The target is a small CPxCG-related zinc finger protein from Halobacteria. The site is a mostly helical surface where a central segment meets the end of the chain, mixing exposed leucines with arginines and glutamines.

Target sequence: MNCPHCQTPLLRFPVADEWRPHLPEDSPGAAICPTCLTLEPDPDPPSTTPDFGEIGEPFPEGEAAVPMAVAIGLLDSLALNRAEISELFAAVEEAGTDPLLVLDRLATTGGVDSRVDLQGRRQQLEQLLE

Starting binder, a nanobody: QVQLVEYGGGSVQAGGYLRLSCVASGSIFSKALMGWYRQAPGKERELVASIFDDGDTDYADSVKGRFTISRDNAKNTVYLQMNSLKPEDTAVYYCAAIVSLKNGEEYWGQGTQVTVSS

Predicted structure:
């Protein structure tokens, strides 16, 4: 399974039932491009989560990883996905990770070339989440 | 006492154009994420276009290249220029101002009908 934009192999992961309503399409899993951060639905995901460190060192591990990955994928339409992003970021914070700091650090990570301006989204979200 | 009032709806034939405007009262306009949404009968409300206070814009795929959102902060007004209209654009169009995601502080207009006949 490769990114439709970058042709890079996607990082495929299962999505727990609590986060499936936050996906753009209902599916048991999702896949994220480690280069452009595009999110795709995955109807047949692996049973275990991948090494999200392939995106870069700033990307969180553990309980924060999947909600952060989904939230990043939803940033391409902040106005549409605003409630979902807010809830996912709250879960990331509860797991001990600062999601806005992750966006800041990913924006300067070599090998990451997001289709969404991460620095711009970070500033917009800081204002809307205060 | 924040109010959003939409203007410019009406009936046009396919291929035509309309310009919607939304005038905001109150002091929230300059910081708000402004947007146009639409709802056709029996369908869910969907985003058409949004514009941030920094001027950054987003569009639904179905309207890219045909619709243009803009804002005039001096007039507290957001516009939607709708070109090359199609019957599937028929809907009630709503203006919205999103101020805070944390508290769900957002404001909505009453809507304006746009009808595109073939």
């Amino acid at each position: 399974m490769n990114c439709p934009h970058c042709q890079t192999p996607l990082l495929r992961f299962p999505v727990a039932d609590e986060w499936r309503p936050h996906l753009p399409e209902d599916s048991p899993g999702a896949a994220i491009c480690p280069t452009c951060l595009t999110l795709e639905p995955d109807p047949d995901p692996p049973s275990t989560t991948p090494d999200f460190g392939e995106i870069g060192e700033p990307f969180p591990e553990g309980e924060a990883a999947v909600p952060m990955a989904v939230a990043i994928g939803l940033l391409d339409s902040l106005a549409l996905n605003r409630a979902e992003i807010s809830e996912l970021f709250a879960a990331v914070e509860e797991a001990g990770t600062d999601p806005l700091l992750v966006l800041d650090r990913l924006a300067t990570t070599g090998g990451v070339d997001s289709r969404v301006d991460l620095q711009g989204r970070r500033q917009q979200l800081e204002q809307l989440l205060e | 006492q924040v109010q959003l009032v939409e203007y410019g709806g009406g009936s046009v034939q396919a291929g035509g154009y309309l310009r919607l405007s939304c005038v905001a009262s109150g002091s929230i306009f300059s910081k708000a994420l402004m947007g146009w949404y639409r709802q056709a009968p029996g369908k869910e409300r969907e985003l058409v276009a949004s514009i941030f206070d920094d001027g950054d814009t987003d569009y639904a795929d179905s309207v890219k290249g045909r619709f243009t959102i803009s804002r005039d902060n001096a007039k507290n007004t957001v516009y939607l220029q709708m070109n090359s209209l199609k019957p599937e654009d028929t809907a009630v169009y709503y203006c919205a101002a999103i101020v805070s995601l944390k508290n769900g502080e957002e404001y909505w207009g009453q809507g304006t009908q746009v009808t595109v006949s073939s």

Every structure and outcome here is a computer prediction, with nothing measured. Numbering runs sequentially along each chain.

Initially, the nanobody's CDR2 loop faces target L78, R121, Q124 and Q127, while CDR3 covers target R82, L128 and L129. CDR1 and the framework add further contacts. Each step mutates the baseline, the best nanobody so far.

## Step 1

Binder K31 makes a backbone hydrogen bond to target Q127, D58 salt-bridges target R121, and V99 grazes target L128. What follows from K to E at position 31, D to N at 58 and V to I at 99?

Result: Predicted affinity falls sharply, and no reliable pose emerges. Removing the charge opposite target R121 may contribute.

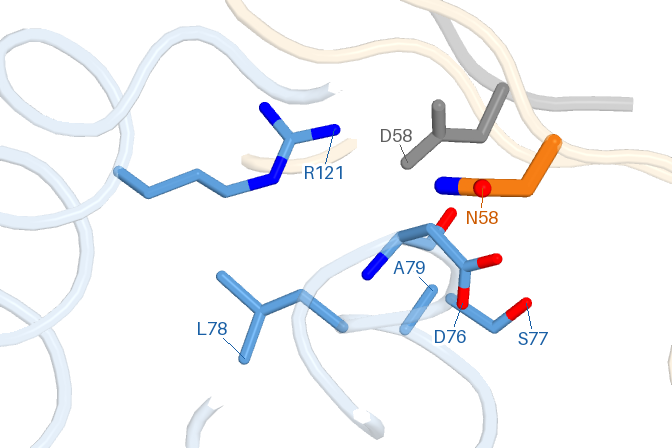
D to N at position 58 (old side chain gray, new orange), with target L78, A79 and R121 in blue. In every panel, a dashed line is a polar contact in that particular model; the discussion ignores those that don't recur across predictions.

## Step 2

Binder F52 rests against target L78, R121 and Q124, and D58 pairs with that arginine. Binder L101 contacts target R82, L128 and L129. How do F to W at position 52, D to Q at 58 and L to P at 101 fare?

Result: Predicted affinity falls steeply, leaving the contacts uncertain. Proline might disrupt the backbone hydrogen bond between binder L101 and target L128.

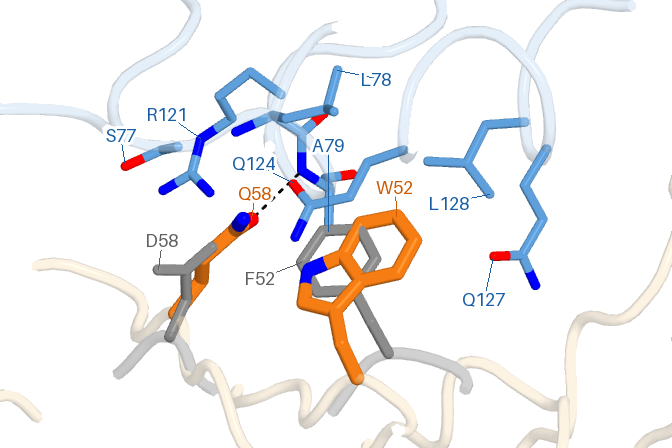
F to W at position 52 and D to Q at 58, near target L78, R121 and Q124.

## Step 3

Binder F52 lies on target L78, R121 and Q124, while S100 only brushes target L128. What about F to M at position 52 with S to A at 100?

Result: There is a large fall in predicted affinity, with no dependable structure. Flexible methionine may replace a flat ring poorly, though either mutation could be responsible.

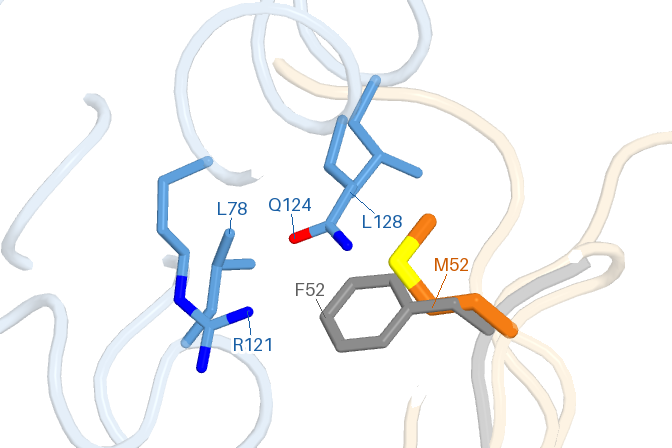
F to M at position 52, overlaid on the baseline pose beside target L78, R121 and Q124.

## Step 4

Binder L33, F52 and I98 touch target A79, L78 and R82, respectively. What happens with L to V at position 33, F to L at 52 and I to F at 98?

Result: Predicted affinity falls far below the baseline, and the placement is unclear. Shrinking two packing residues while enlarging another plausibly spoils the fit.

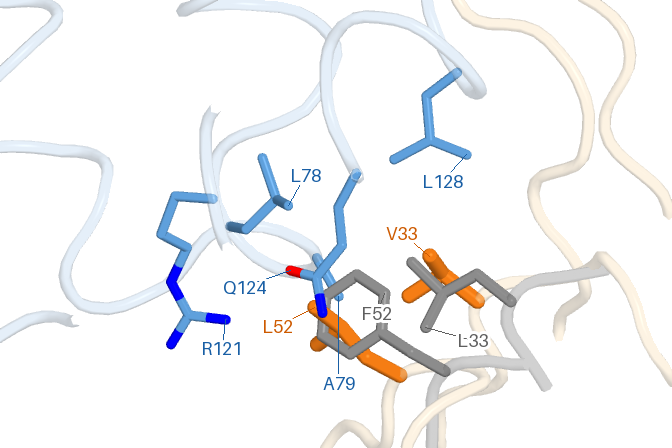
F to L at position 52 and L to V at 33, near target L78, A79 and Q124.

## Step 5

Binder S50 skims target A79, D53 hydrogen-bonds to target Q127, and L101 pairs backbones with target L128. What comes of S to Q at position 50, D to G at 53 and L to P at 101?

Result: Predicted affinity falls heavily, without a trustworthy pose. Glycine cannot make a side-chain hydrogen bond, and proline may distort CDR3.

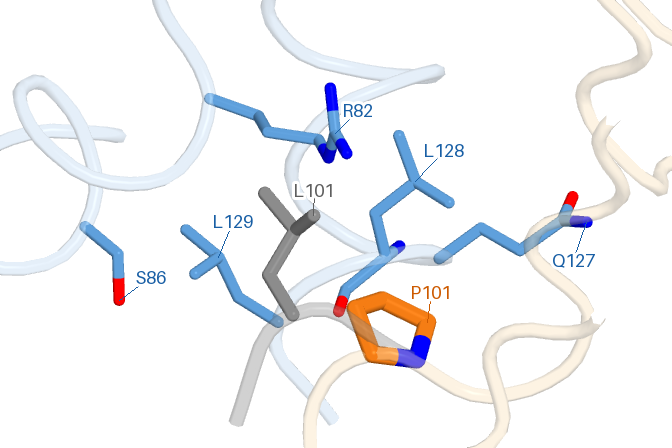
L to P at position 101, overlaid on the baseline pose beside target R82, L128 and L129.

## Step 6

Binder K31, F52 and L101 meet target Q127, Q124 and L128, respectively. How does the design respond to K to R at position 31, F to V at 52 and L to P at 101?

Result: The fall in predicted affinity is large, and contacts cannot be assigned. Losing both the ring and the leucine probably removes nonpolar packing.

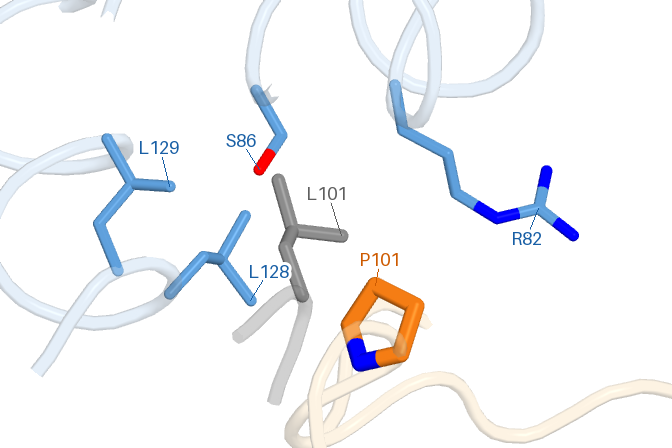
L to P at position 101, superimposed on the baseline pose with target R82, S86, L128 and L129.

## Step 7

Binder D54 hydrogen-bonds to target Q124, and K102 leans on target L129. What do D to N at position 54 and K to R at 102 do?

Result: Predicted affinity rises, and both mutations enter the baseline. Binder R102 salt-bridges target E93, hydrogen-bonds to the backbone of target L129, and lies against that residue and E130. Binder N54 makes only glancing contacts.

Elsewhere, binder L33 and D53 gain contact with target Q124, while binder K31, Y37 and D56 lose their bonds to target Q127, R82 and R121, respectively. Arginine's ability to engage several partners may explain the gain, but its effect is not isolated.

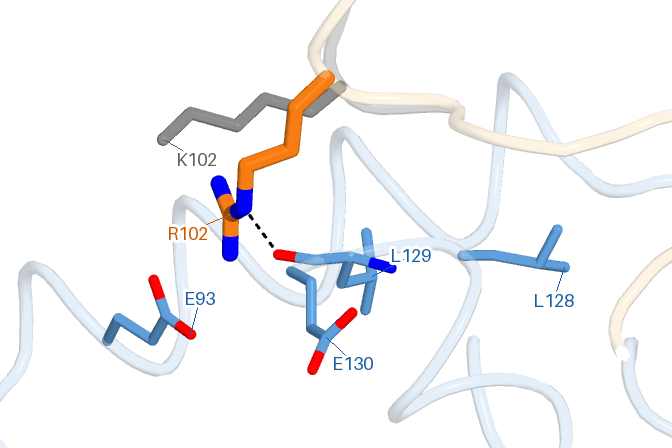
K to R at position 102, with target E93, L129 and E130.

## Step 8

Binder L33 now touches target L78, A79 and Q124, and D58 still pairs with target R121. What follows from L to I at position 33 and D to I at 58?

Result: Predicted affinity falls sharply, with no credible pose. Isoleucine cannot form the salt bridge, and its branching near the backbone may fit position 33 poorly.

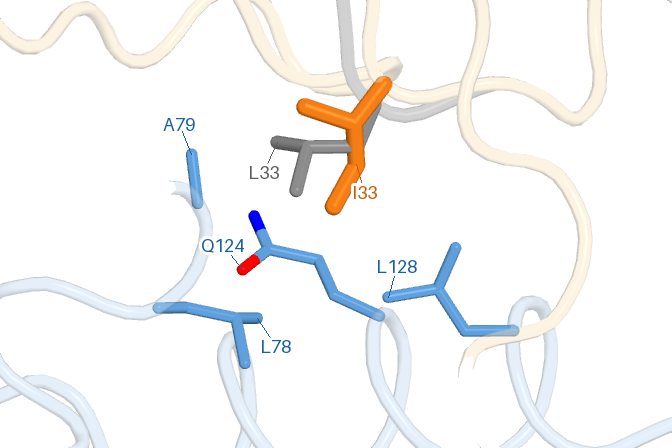
L to I at position 33, with target L78, A79, Q124 and L128.

## Step 9

Binder N54 and S100 touch the target lightly, whereas R102 engages target E93, L129 and E130. What about N to H at position 54, S to Y at 100 and R to Y at 102?

Result: A steep fall in predicted affinity follows, and the geometry is unresolved. The lost positive charge and crowding by the new rings are possible causes.

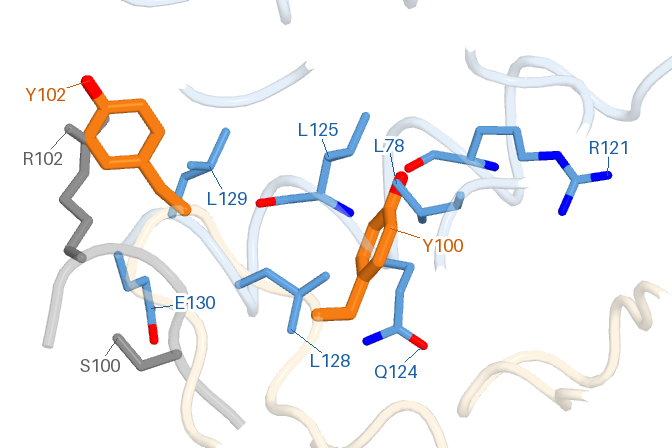
R to Y at position 102 and S to Y at 100, overlaid on the baseline pose near target L128, L129 and E130.

## Step 10

Binder S100 grazes target L128, and L101 nestles among target R82, S86, L128 and L129. How do S to G at position 100 and L to F at 101 fare?

Result: Predicted affinity falls a long way, with no reliable placement. Phenylalanine may be too bulky here, or glycine may loosen the loop.

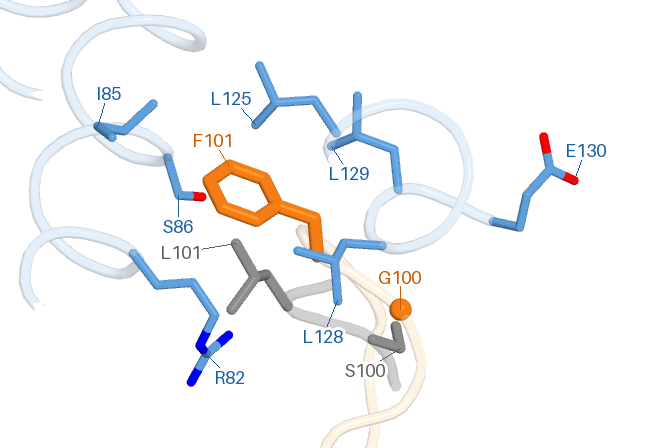
L to F at position 101 and S to G at 100, near target R82, S86, L128 and L129.

## Step 11

Binder K31 makes a backbone hydrogen bond to target Q124 and touches target Q127. Binder L101 contacts target R82, S86, L128 and L129. What happens with K to I at position 31 and L to I at 101?

Result: Predicted affinity falls greatly. Binder I31 has no consistent contact. Binder I101 keeps target R82 and L128, including the backbone bond, but loses S86 and L129, and other contacts shift. Leucine's shape seems to matter, although the loss at position 31 could also be responsible.

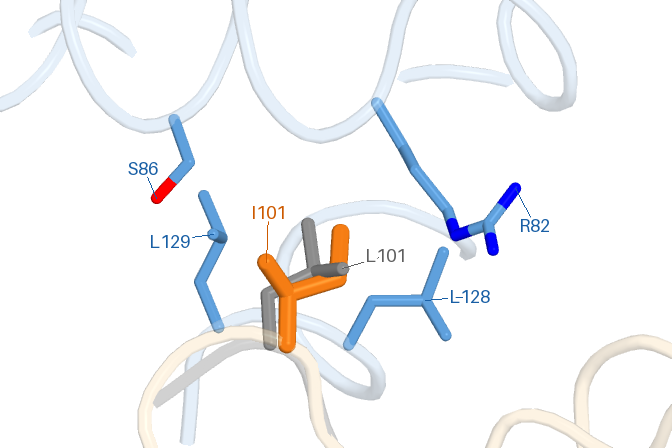
L to I at position 101, with target R82, S86, L128 and L129.

## Step 12

Binder D53 contacts target Q124, N54 brushes target D117, G120 and Q123, and R102 holds target E93 and L129. What comes of D to I at position 53, N to S at 54 and R to G at 102?

Result: Predicted affinity falls steeply, and no clear pose remains. Glycine has no side chain to replace arginine's contacts, which likely contributes.

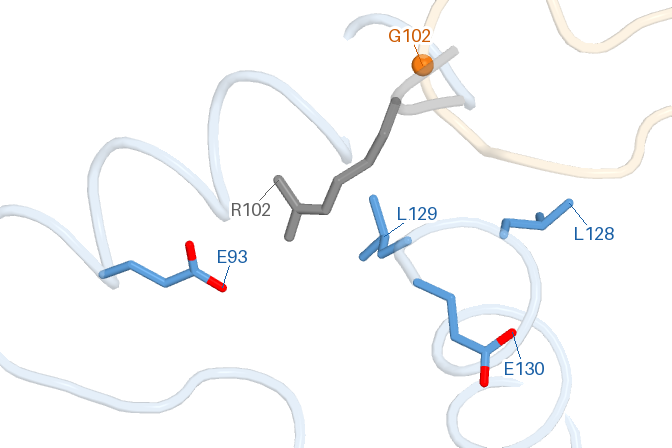
R to G at position 102, overlaid on the baseline pose beside target E93, L129 and E130.

## Step 13

Binder D53 makes a backbone hydrogen bond to target Q124, N54 has only faint contacts, and D58 salt-bridges target R121. What do D to T at position 53, N to D at 54 and D to E at 58 do?

Result: Predicted affinity rises sharply, and all three mutations join the baseline. Binder T53 hydrogen-bonds to target Q127, and the restored D54 to target Q124. Binder E58 keeps the salt bridge, adds packing against target S77 and L78, and hydrogen-bonds to the target backbone at L78 and A79. Binder K31 and Y37 regain their original bonds.

Glutamate's extra methylene plausibly lets one acid reach both the arginine and the backbone, but the gain belongs to the three mutations together.

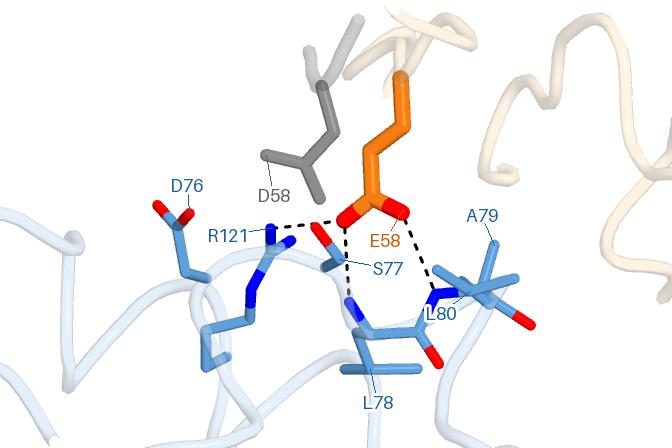
D to E at position 58, with target S77, L78, A79 and R121.

## Step 14

Binder F52 rests on target L78 and Q124, while E58 links target R121 with S77, L78 and A79. What about F to L at position 52 and E to I at 58?

Result: Predicted affinity falls heavily, leaving the arrangement uncertain. Isoleucine's inability to replace glutamate's polar bonds is a likely cause, alongside the missing ring.

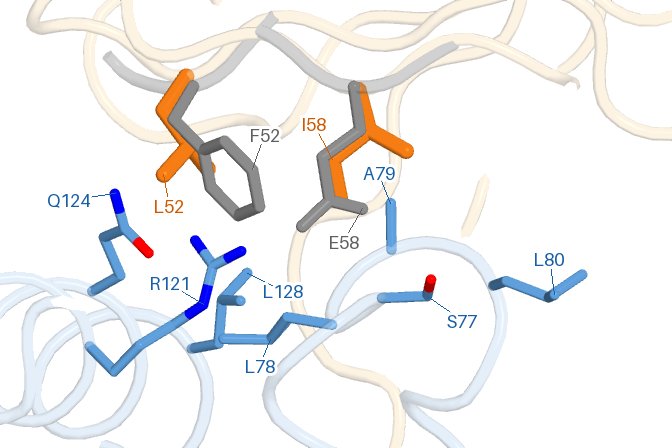
E to I at position 58 and F to L at 52, overlaid on the baseline pose near target L78, A79, R121 and Q124.

## Step 15

Binder L33 contacts target A79 and L128. Binder I98 lies against target R82, which binder E106 just reaches. What follows from L to Y at position 33, I to G at 98 and E to V at 106?

Result: A large fall in predicted affinity comes with no dependable pose. Tyrosine may crowd the interface, while target R82 may lose packing and a nearby negative charge.

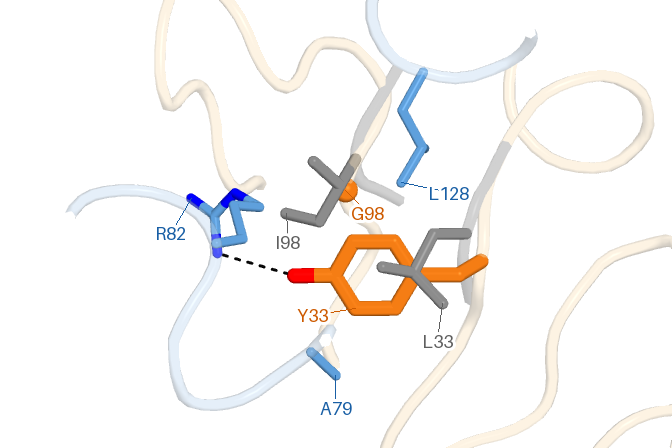
L to Y at position 33 and I to G at 98, with target A79, R82 and L128.

## Step 16

Binder D56 and E58 both salt-bridge target R121, and D56 also hydrogen-bonds to target Q124. Binder L101 sits among target R82, S86, L128 and L129. How do D to Q at position 56, E to I at 58 and L to V at 101 fare?

Result: Predicted affinity falls sharply, and the contacts are unresolved. Target R121 presumably loses both acidic partners, and valine may be too short.

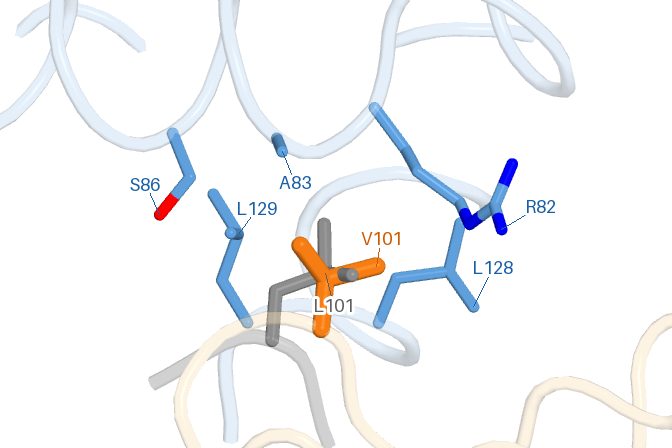
L to V at position 101, with target R82, S86, L128 and L129.

## What this target wants

The best design comes from step 13, with predicted affinity far above the start. It carries D to T at position 53, D to E at 58 and K to R at 102.

Final sequence: QVQLVEYGGGSVQAGGYLRLSCVASGSIFSKALMGWYRQAPGKERELVASIFTDGDTEYADSVKGRFTISRDNAKNTVYLQMNSLKPEDTAVYYCAAIVSLRNGEEYWGQGTQVTVSS

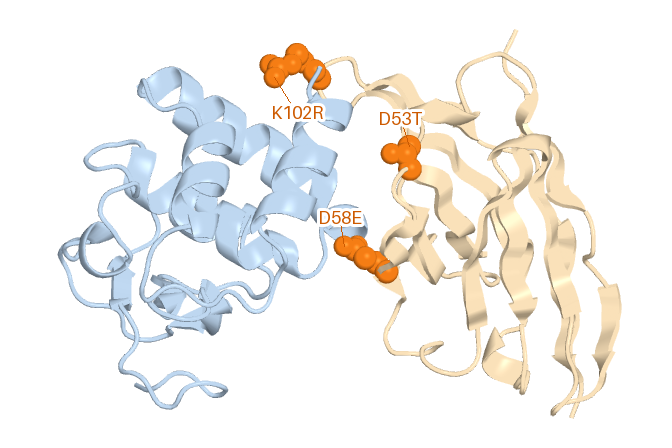
The final complex, with the target pale blue, the binder pale orange and side chains that differ from the start as orange spheres.

The predictions favor an acidic, hydrogen-bonding CDR2: binder D56 and E58 opposite target R121, D54 at target Q124, and T53 at target Q127. They also favor arginine at binder position 102, which holds target L129 in the confidently modelled final interface, although its salt bridge to target E93 does not persist.

Nonpolar packing comes from binder L33, L47, F52, I98 and L101, supported by hydrogen bonds from binder K31 and Y37. Every variant replacing binder L33, F52 or L101, or removing the acid at position 58, has much lower predicted affinity. Because mutations always come in groups, these individual preferences remain inferences. On balance, the predictions favor keeping the nonpolar shapes and extending polar reach around them, while avoiding proline at 101, added rings in CDR3 and neutral replacements for the acids facing target R121.